Designing a nanobody against a Microcystis RelE/ParE family toxin

A phenylalanine, with its flat, oily ring, sits on a helix of the target, among a mixture of nonpolar, polar and positively charged side chains. The target is a RelE/ParE family toxin from a type II toxin-antitoxin system of Microcystis, possibly one domain of a larger protein, and the binder is a nanobody. Every structure and outcome here comes from computation, with nothing measured in the laboratory.

Target sequence: MKSKSSIGIGPIFQRDLFNLPKSEAGAALKTFRKISQLTWEQSGQDQGLKWEKINSKKGQKGENLYSFIIRQKYRAIAAREGDYLRILSLHSDYAIAYQ

Starting nanobody: QVQLVESGGGLVQAGGSLRLSCTASGRTLRILFSAWFRQAPGKEREFLATVQQEKNSAYYMDSVKGRFTISRDKGKNTVYLQMDSLKPEDTAVYYCTALIYRGFLEIYWGQGTQVTVSS

Computed backbone of the complex, before any changes:
Amino acid sequence: MKSKSSIGIGPIFQRDLFNLPKSEAGAALKTFRKISQLTWEQSGQDQGLKWEKINSKKGQKGENLYSFIIRQKYRAIAAREGDYLRILSLHSDYAIAYQ
Amino acid sequence: QVQLVESGGGLVQAGGSLRLSCTASGRTLRILFSAWFRQAPGKEREFLATVQQEKNSAYYMDSVKGRFTISRDKGKNTVYLQMDSLKPEDTAVYYCTALIYRGFLEIYWGQGTQVTVSS
């Protein structure tokens, strides 16, 4: 039986989260709650999250990196270790999120 | 209800120091992160520093690194901003903010405290 995702928040994302307008920050927090209620496989099937693997780089420990969408506007970058997702950064420019 | 209350602002001469405090009032189950921002008239709000509550680890923007120190008192639900070597360009309203878990995650902001640095 597969476990639901658990979420951590890195320091760069902390800055990004605090810089958002209140409604956008609320949307981000709701998105994290949604992800935490799903297994990784269920998250990949969710049409609103639009998870994408980032092949151009790895996390500091060699983790695979992924992006997902918040409010159809922002992409968040996460490092994945099994059922644990660490949210690393937030971007509004799609091209920058993948570099 | 959770409220963040700042104190410690005021008028200071260039080169001086101030220590700002921000206390979360009410019953908080867990403060995850606290941060300081500032906003000068006619300018965008500027992120300054953040501290993780559990690890007491801090991150600073370059504009204040080496002059400002963020810290926290875990037992008092209080975060501090020690501001040294103050410059007139540091004049702003300073806001504290925190990400707090109380059965759900929510961001809280203080009302702000004025810091004025005279030349």
């Amino acid at each position: 039986m597969k476990s639901k995702s658990s979420i951590g928040i890195g320091p760069i994302f902390q800055r990004d989260l605090f810089n958002l307008p209140k409604s956008e920050a609320g949307a981000a927090l709701k998105t994290f709650r949604k992800i935490s209620q799903l297994t990784w496989e269920q998250s990949g099937q969710d049409q609103g999250l639009k998870w994408e693997k980032i092949n151009s780089k790895k996390g500091q420990k060699g983790e695979n990196l992924y992006s997902f969408i918040i409010r159809q506007k922002y992409r968040a970058i996460a490092a994945r270790e099994g059922d644990y997702l660490r949210i690393l950064s937030l971007h509004s420019d799609y091209a920058i999120a993948y570099q | 209800q959770v409220q963040l209350v700042e104190s410690g602002g005021g008028l200071v001469q260039a080169g001086g120091s101030l220590r700002l405090s921000c206390t979360a009032s009410g019953r908080t189950l867990r403060i995850l992160f606290s941060a300081w921002f500032r906003q000068a008239p006619g300018k965008e709000r500027e992120f300054l520093a953040t501290v993780q509550q559990e690890k007491n680890s801090a991150y600073y923007m370059d504009s204040v690194k080496g002059r400002f120190t963020i810290s926290r008192d875990k037992g008092k639900n209080t975060v501090y901003l020690q501001m040294d070597s103050l410059k007139p360009e540091d004049t702003a309203v300073y806001y504290c903010t925190a990400l707090i878990y109380r059965g759900f995650l929510e961001i809280y902001w203080g009302q702000g405290t004025q810091v004025t640095v005279s030349s």

Numbering runs sequentially along each chain and follows no antibody scheme. Each design adds a substitution to the current lead, the best design so far, and is compared with it. The starting nanobody is the first lead, and the prediction cannot place it reliably on the toxin.

Q: What happens with T50L, which replaces a small polar side chain in the binder's CDR2 loop with a larger, oily one?

A: Computed binding goes down. Leucine adds bulk and removes a hydroxyl, but neither version has a dependable position on the target, so no contact can be blamed. The binder keeps T50.

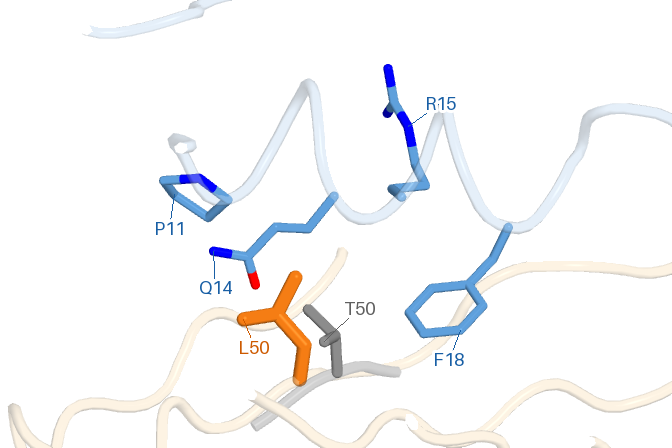
Close-up of T50L near target P11, Q14, R15 and F18, with the old side chain gray, the new one orange and target residues blue. Throughout, dashed lines are the polar contacts of just the one model drawn; some don't hold up in repeat predictions, and the text doesn't count them.

Q: How does L105N, a change from nonpolar to polar in CDR3, compare?

A: Predicted binding stays about level. Asparagine is close to leucine in size and can form hydrogen bonds, yet the docking is uncertain with either residue. The current lead is unchanged.

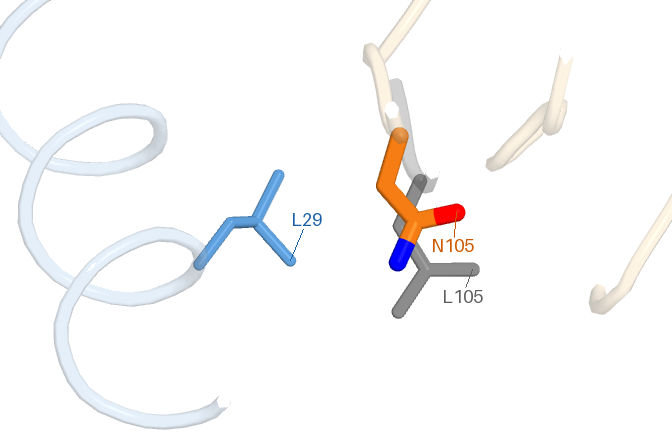
The L105N substitution, shown with target L29.

Q: What does T50V do?

A: It is expected to hurt binding. Valine has nearly the shape of threonine, with a methyl in place of the hydroxyl. That hints that the hydroxyl matters, although the model offers no trustworthy contacts to confirm it. Threonine stays.

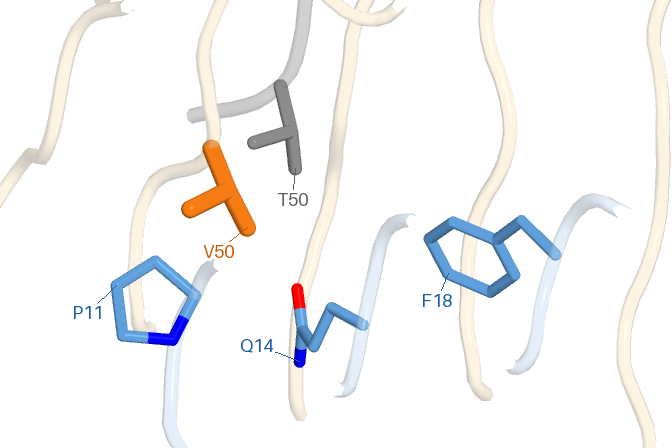
T50V beside target P11, Q14 and F18.

Q: Also in CDR2, what is the effect of Q52L?

A: This substitution is predicted to diminish binding. It trades a polar amide for a hydrocarbon branch. The binder's placement is unresolved before and after, leaving the cause unknown, and Q52 is retained.

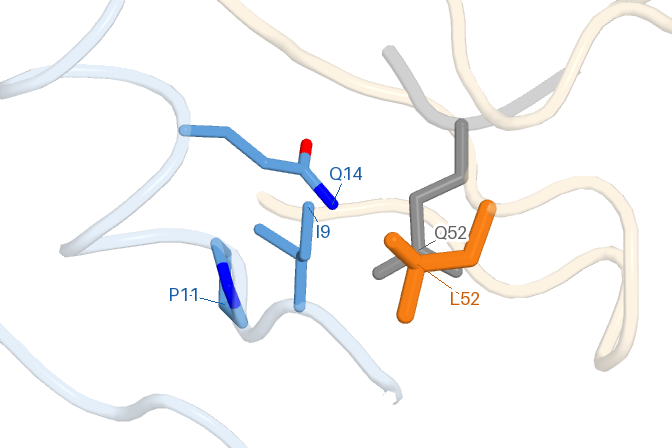
Q52L with target I9, P11 and Q14.

Q: How does Q52E fare at the same position?

A: Computed binding hardly moves. Glutamate keeps the shape and polarity of glutamine while adding a negative charge. Set beside the leucine result, this may mean the position prefers a polar group, but there is still no reliable complex to inspect. The substitution is not adopted.

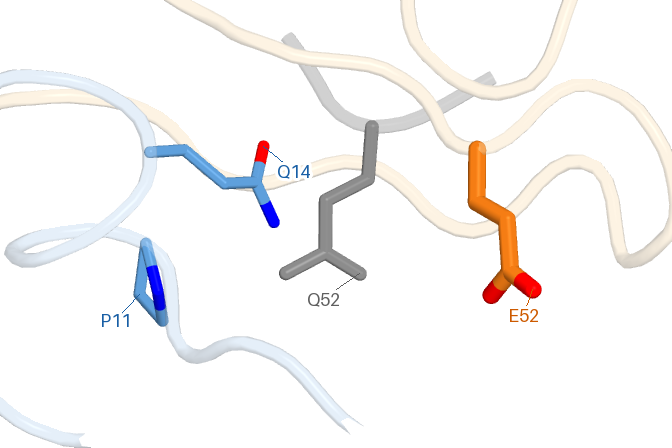
Q52E alongside target P11 and Q14.

Q: What follows from T97F, which puts an aromatic ring at the base of CDR3?

A: Binding is predicted to weaken. Phenylalanine needs much more room than threonine, so crowding is possible, though neither model is certain enough to show it. T97 remains in the current lead.

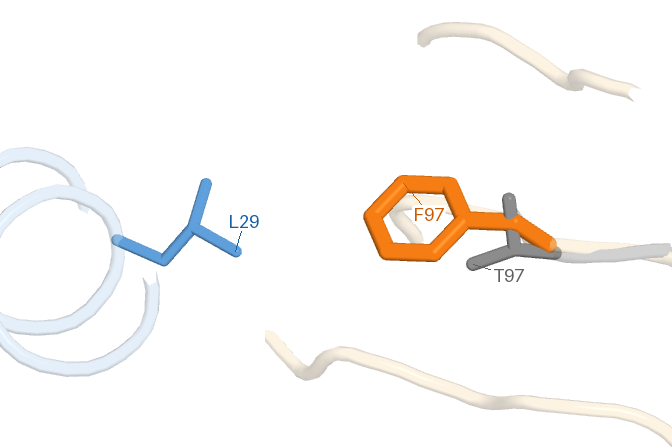
T97F near target L29, with the old binder laid onto the new pose.

Q: And L99S, a little further along CDR3?

A: Computed binding falls. Serine removes most of leucine's nonpolar surface, the kind that can be buried against a partner. With both dockings in doubt, a loss of packing is only a guess. The binder keeps L99.

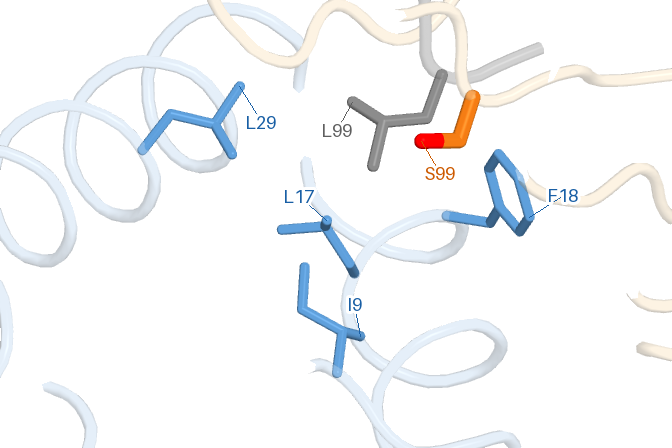
L99S with target I9, L17, F18 and L29.

Q: Back in CDR2, what does T50I bring?

A: It is expected to hurt binding. Isoleucine branches close to the backbone, as threonine does, but is larger and wholly nonpolar. Again there are no firm contacts to read. Leucine, valine and isoleucine all lack the hydroxyl, which makes its loss a plausible shared cause, and T50 stays.

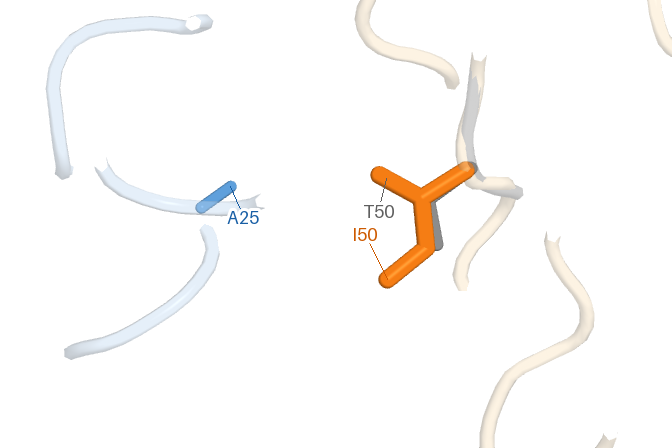
T50I near target A25, with the old binder superimposed on the new pose.

Q: What happens when Y101D exchanges a CDR3 ring for a short acidic side chain?

A: Computed binding goes up. With tyrosine the nanobody has no settled place on the toxin. With aspartate it does, and binder D101 forms a salt bridge with target R33. This pairing of opposite charges may help fix the loop in position, although removing the bulky ring could also contribute. The Y101D design becomes the current lead.

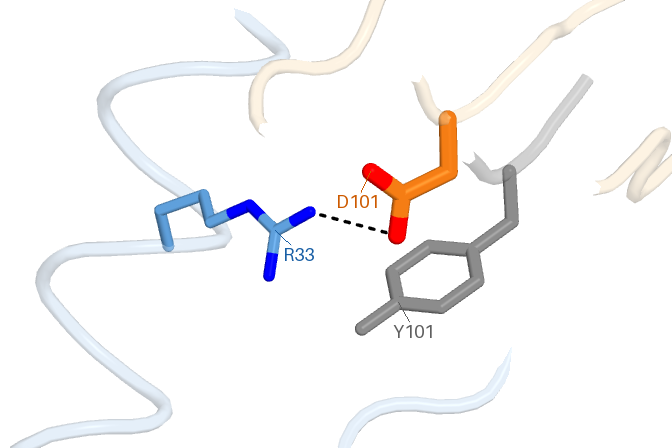
Y101D and target R33.

Q: What difference does A98S make in CDR3?

A: Very little, in terms of predicted binding. Binder A98 only grazes target F18, and serine does the same. The added hydroxyl finds no partner on the target, which probably explains the indifference. Alanine is kept.

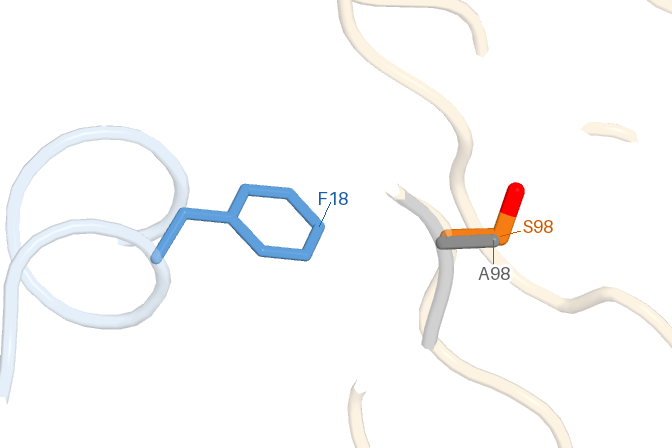
A98S next to target F18.

Q: How does D101E, which lengthens the acidic side chain by one carbon, compare?

A: It is predicted to diminish binding. Aspartate pairs with target R33, whereas with glutamate the whole docking becomes uncertain again. Since the charge is the same, the likely lesson is that reach and geometry matter too: the shorter side chain seems to suit this loop. D101 is retained.

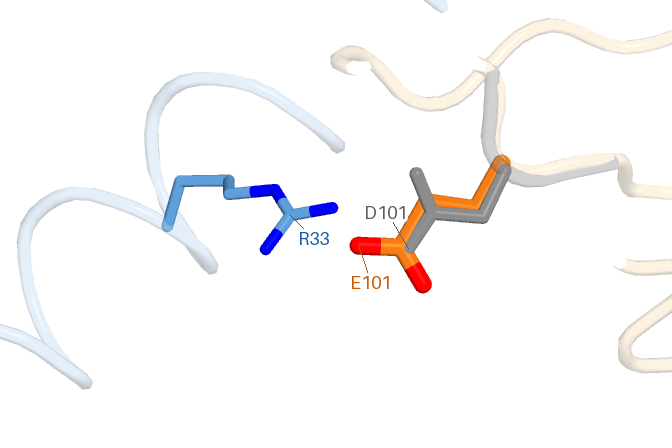
D101E with target R33, the variant laid onto the earlier design's pose.

Q: Turning to CDR1, what does F33I do?

A: This substitution is expected to help binding. The binder's F33 rests against target I9 and Q14. Isoleucine keeps those contacts and also reaches target F18, so its branched shape may fit this nonpolar patch better than a plain ring does. The current lead now carries F33I/Y101D.

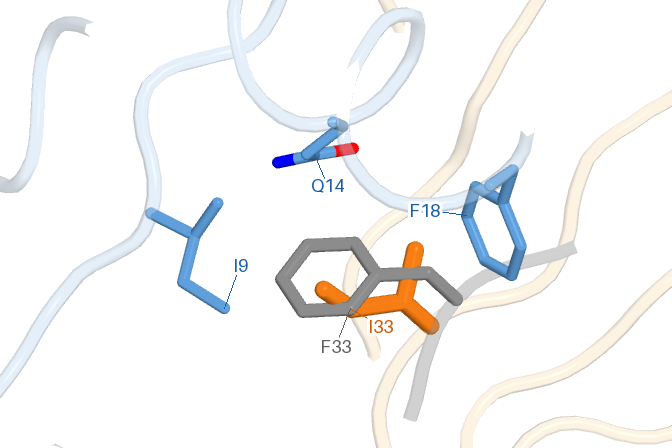
F33I among target I9, Q14 and F18.

Q: What is the result of T97V at the base of CDR3?

A: Computed binding rises. Both threonine and valine lie against target F18, so the partner is unchanged. The difference is probably chemical, since a methyl suits the aromatic ring better than a hydroxyl does. Valine also keeps threonine's size, unlike the phenylalanine tried on the starting nanobody. The current lead becomes F33I/T97V/Y101D.

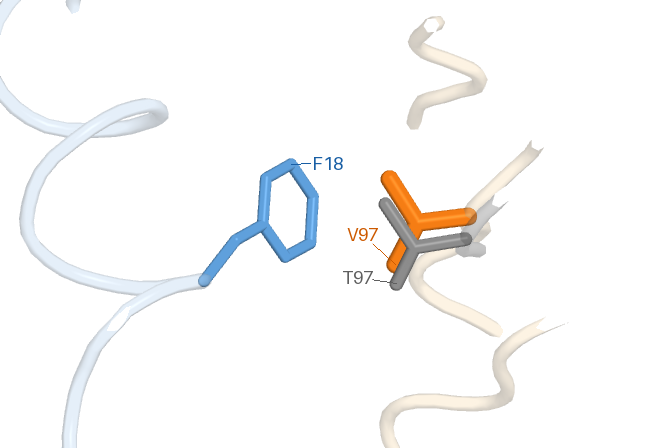
T97V against target F18.

Q: What comes of I107V, which trims one carbon from a CDR3 side chain?

A: Predicted binding is essentially unchanged. Binder I107 nestles against target L17, F18 and L29, while valine touches only F18. Meanwhile, binder E106 gains a salt bridge with target K22. The lost packing and the new charge pair may offset each other, a reminder to look beyond the substituted residue. I107 stays.

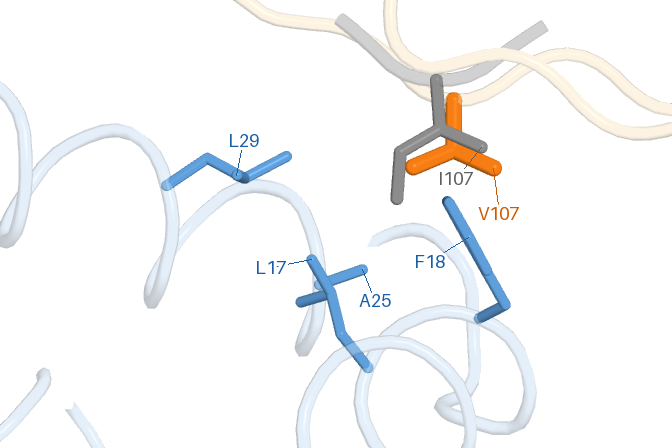
I107V with target L17, F18, A25 and L29.

Q: How does I33Y in CDR1 fare?

A: It is predicted to boost binding greatly. Tyrosine gives up isoleucine's contact with target F18, but still packs against I9 and Q14 and adds a hydrogen bond to the backbone of I9. That target residue lies in a strand, where an available backbone group offers a precisely positioned partner for a hydroxyl. The bond appears to be worth much more than the lost contact. Y33 joins V97 and D101 in the current lead.

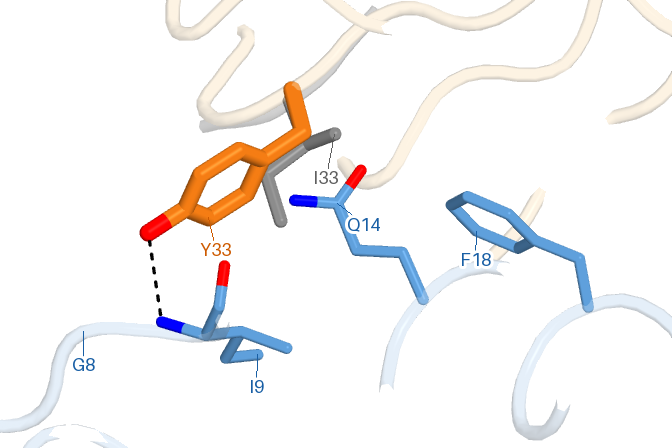
I33Y beside target G8, I9, Q14 and F18.

Q: What happens with G103W, which gives a CDR3 glycine the largest side chain available?

A: Computed binding holds about steady. Glycine merely brushes target R33, and tryptophan makes no consistent contact with the toxin. A large ring presumably adds little unless it has a surface to lie against. The current lead keeps G103.

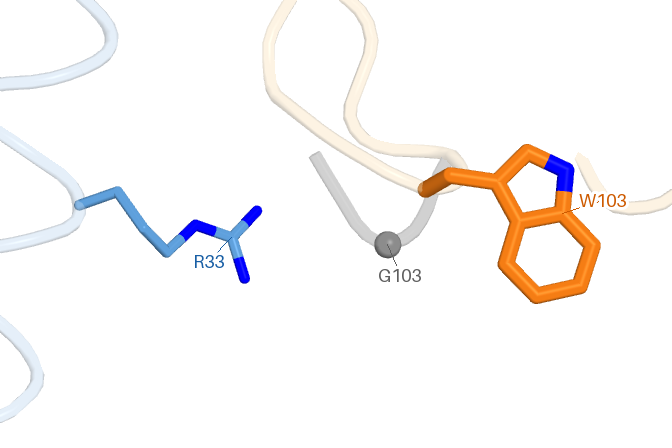
G103W near target R33.

Q: What is the effect of Y33F, which removes the hydroxyl from the CDR1 ring?

A: Computed binding goes down sharply. Phenylalanine still packs against target I9 and Q14, but the hydrogen bond to the I9 backbone is gone. Because the side chains differ only by the hydroxyl, this is good evidence that it underlies tyrosine's predicted advantage. Isoleucine improves on phenylalanine here, apparently through packing, but neither can make that bond. Y33 is kept.

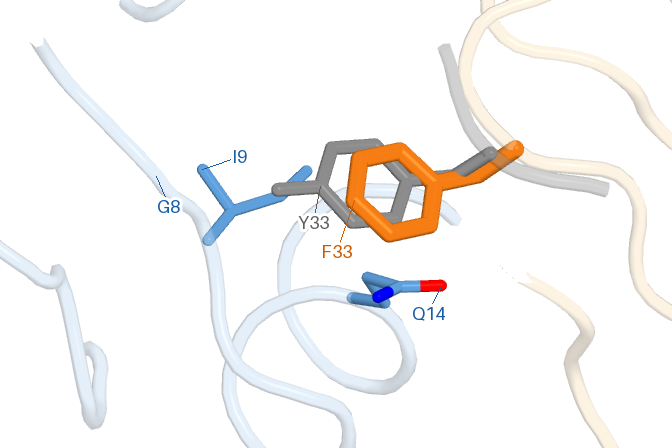
Y33F with target G8, I9 and Q14.

The best design overall is F33Y/T97V/Y101D. Its predicted binding is far better than that of the starting nanobody, and its interface is modelled with confidence.

Final nanobody: QVQLVESGGGLVQAGGSLRLSCTASGRTLRILYSAWFRQAPGKEREFLATVQQEKNSAYYMDSVKGRFTISRDKGKNTVYLQMDSLKPEDTAVYYCVALIDRGFLEIYWGQGTQVTVSS

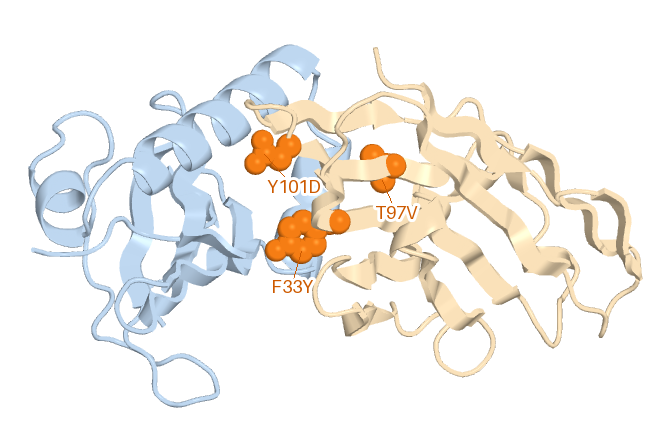
The whole final complex, with the target pale blue, the binder pale orange and the side chains that differ from the start as orange spheres.

So what does this target want from a binder? The predictions favor a nonpolar cradle around target F18, built from binder V97, L99 and I107 in CDR3 and F37 and W109 in the framework. Binder L99, L105 and I107 extend this surface over target L29, with I107 also meeting L17. Position 97 does best with a compact nonpolar side chain and position 99 prefers leucine to serine, while 105 and 107 tolerate the changes tried.

Beside that patch, the predictions favor well-placed hydroxyls. The clearest preference is for tyrosine at binder position 33, bonded to the backbone of target I9. Binder T50 packs against target P11 and Q14 and forms a hydrogen bond with Q14 in the final model, which may explain why its nonpolar replacements fare worse. The interface also includes binder Y59 against target P11 and I12, F47 against R15, and a hydrogen bond from R45 to N19, though these binder positions are untested.

At binder position 101, aspartate is favored over both tyrosine and glutamate. Its salt bridge with target R33 appears when it is introduced but is not among the final model's contacts, so its lasting role is less certain.

The predictions argue against removing the hydroxyl at binder position 33 or 50, lengthening the acid at 101, and placing leucine at 52, phenylalanine at 97 or serine at 99. The last three, like the substitutions at 50, are judged only on uncertain dockings. Adding a hydroxyl at 98 or bulk at 103, where the binder scarcely meets the toxin, is expected to gain nothing.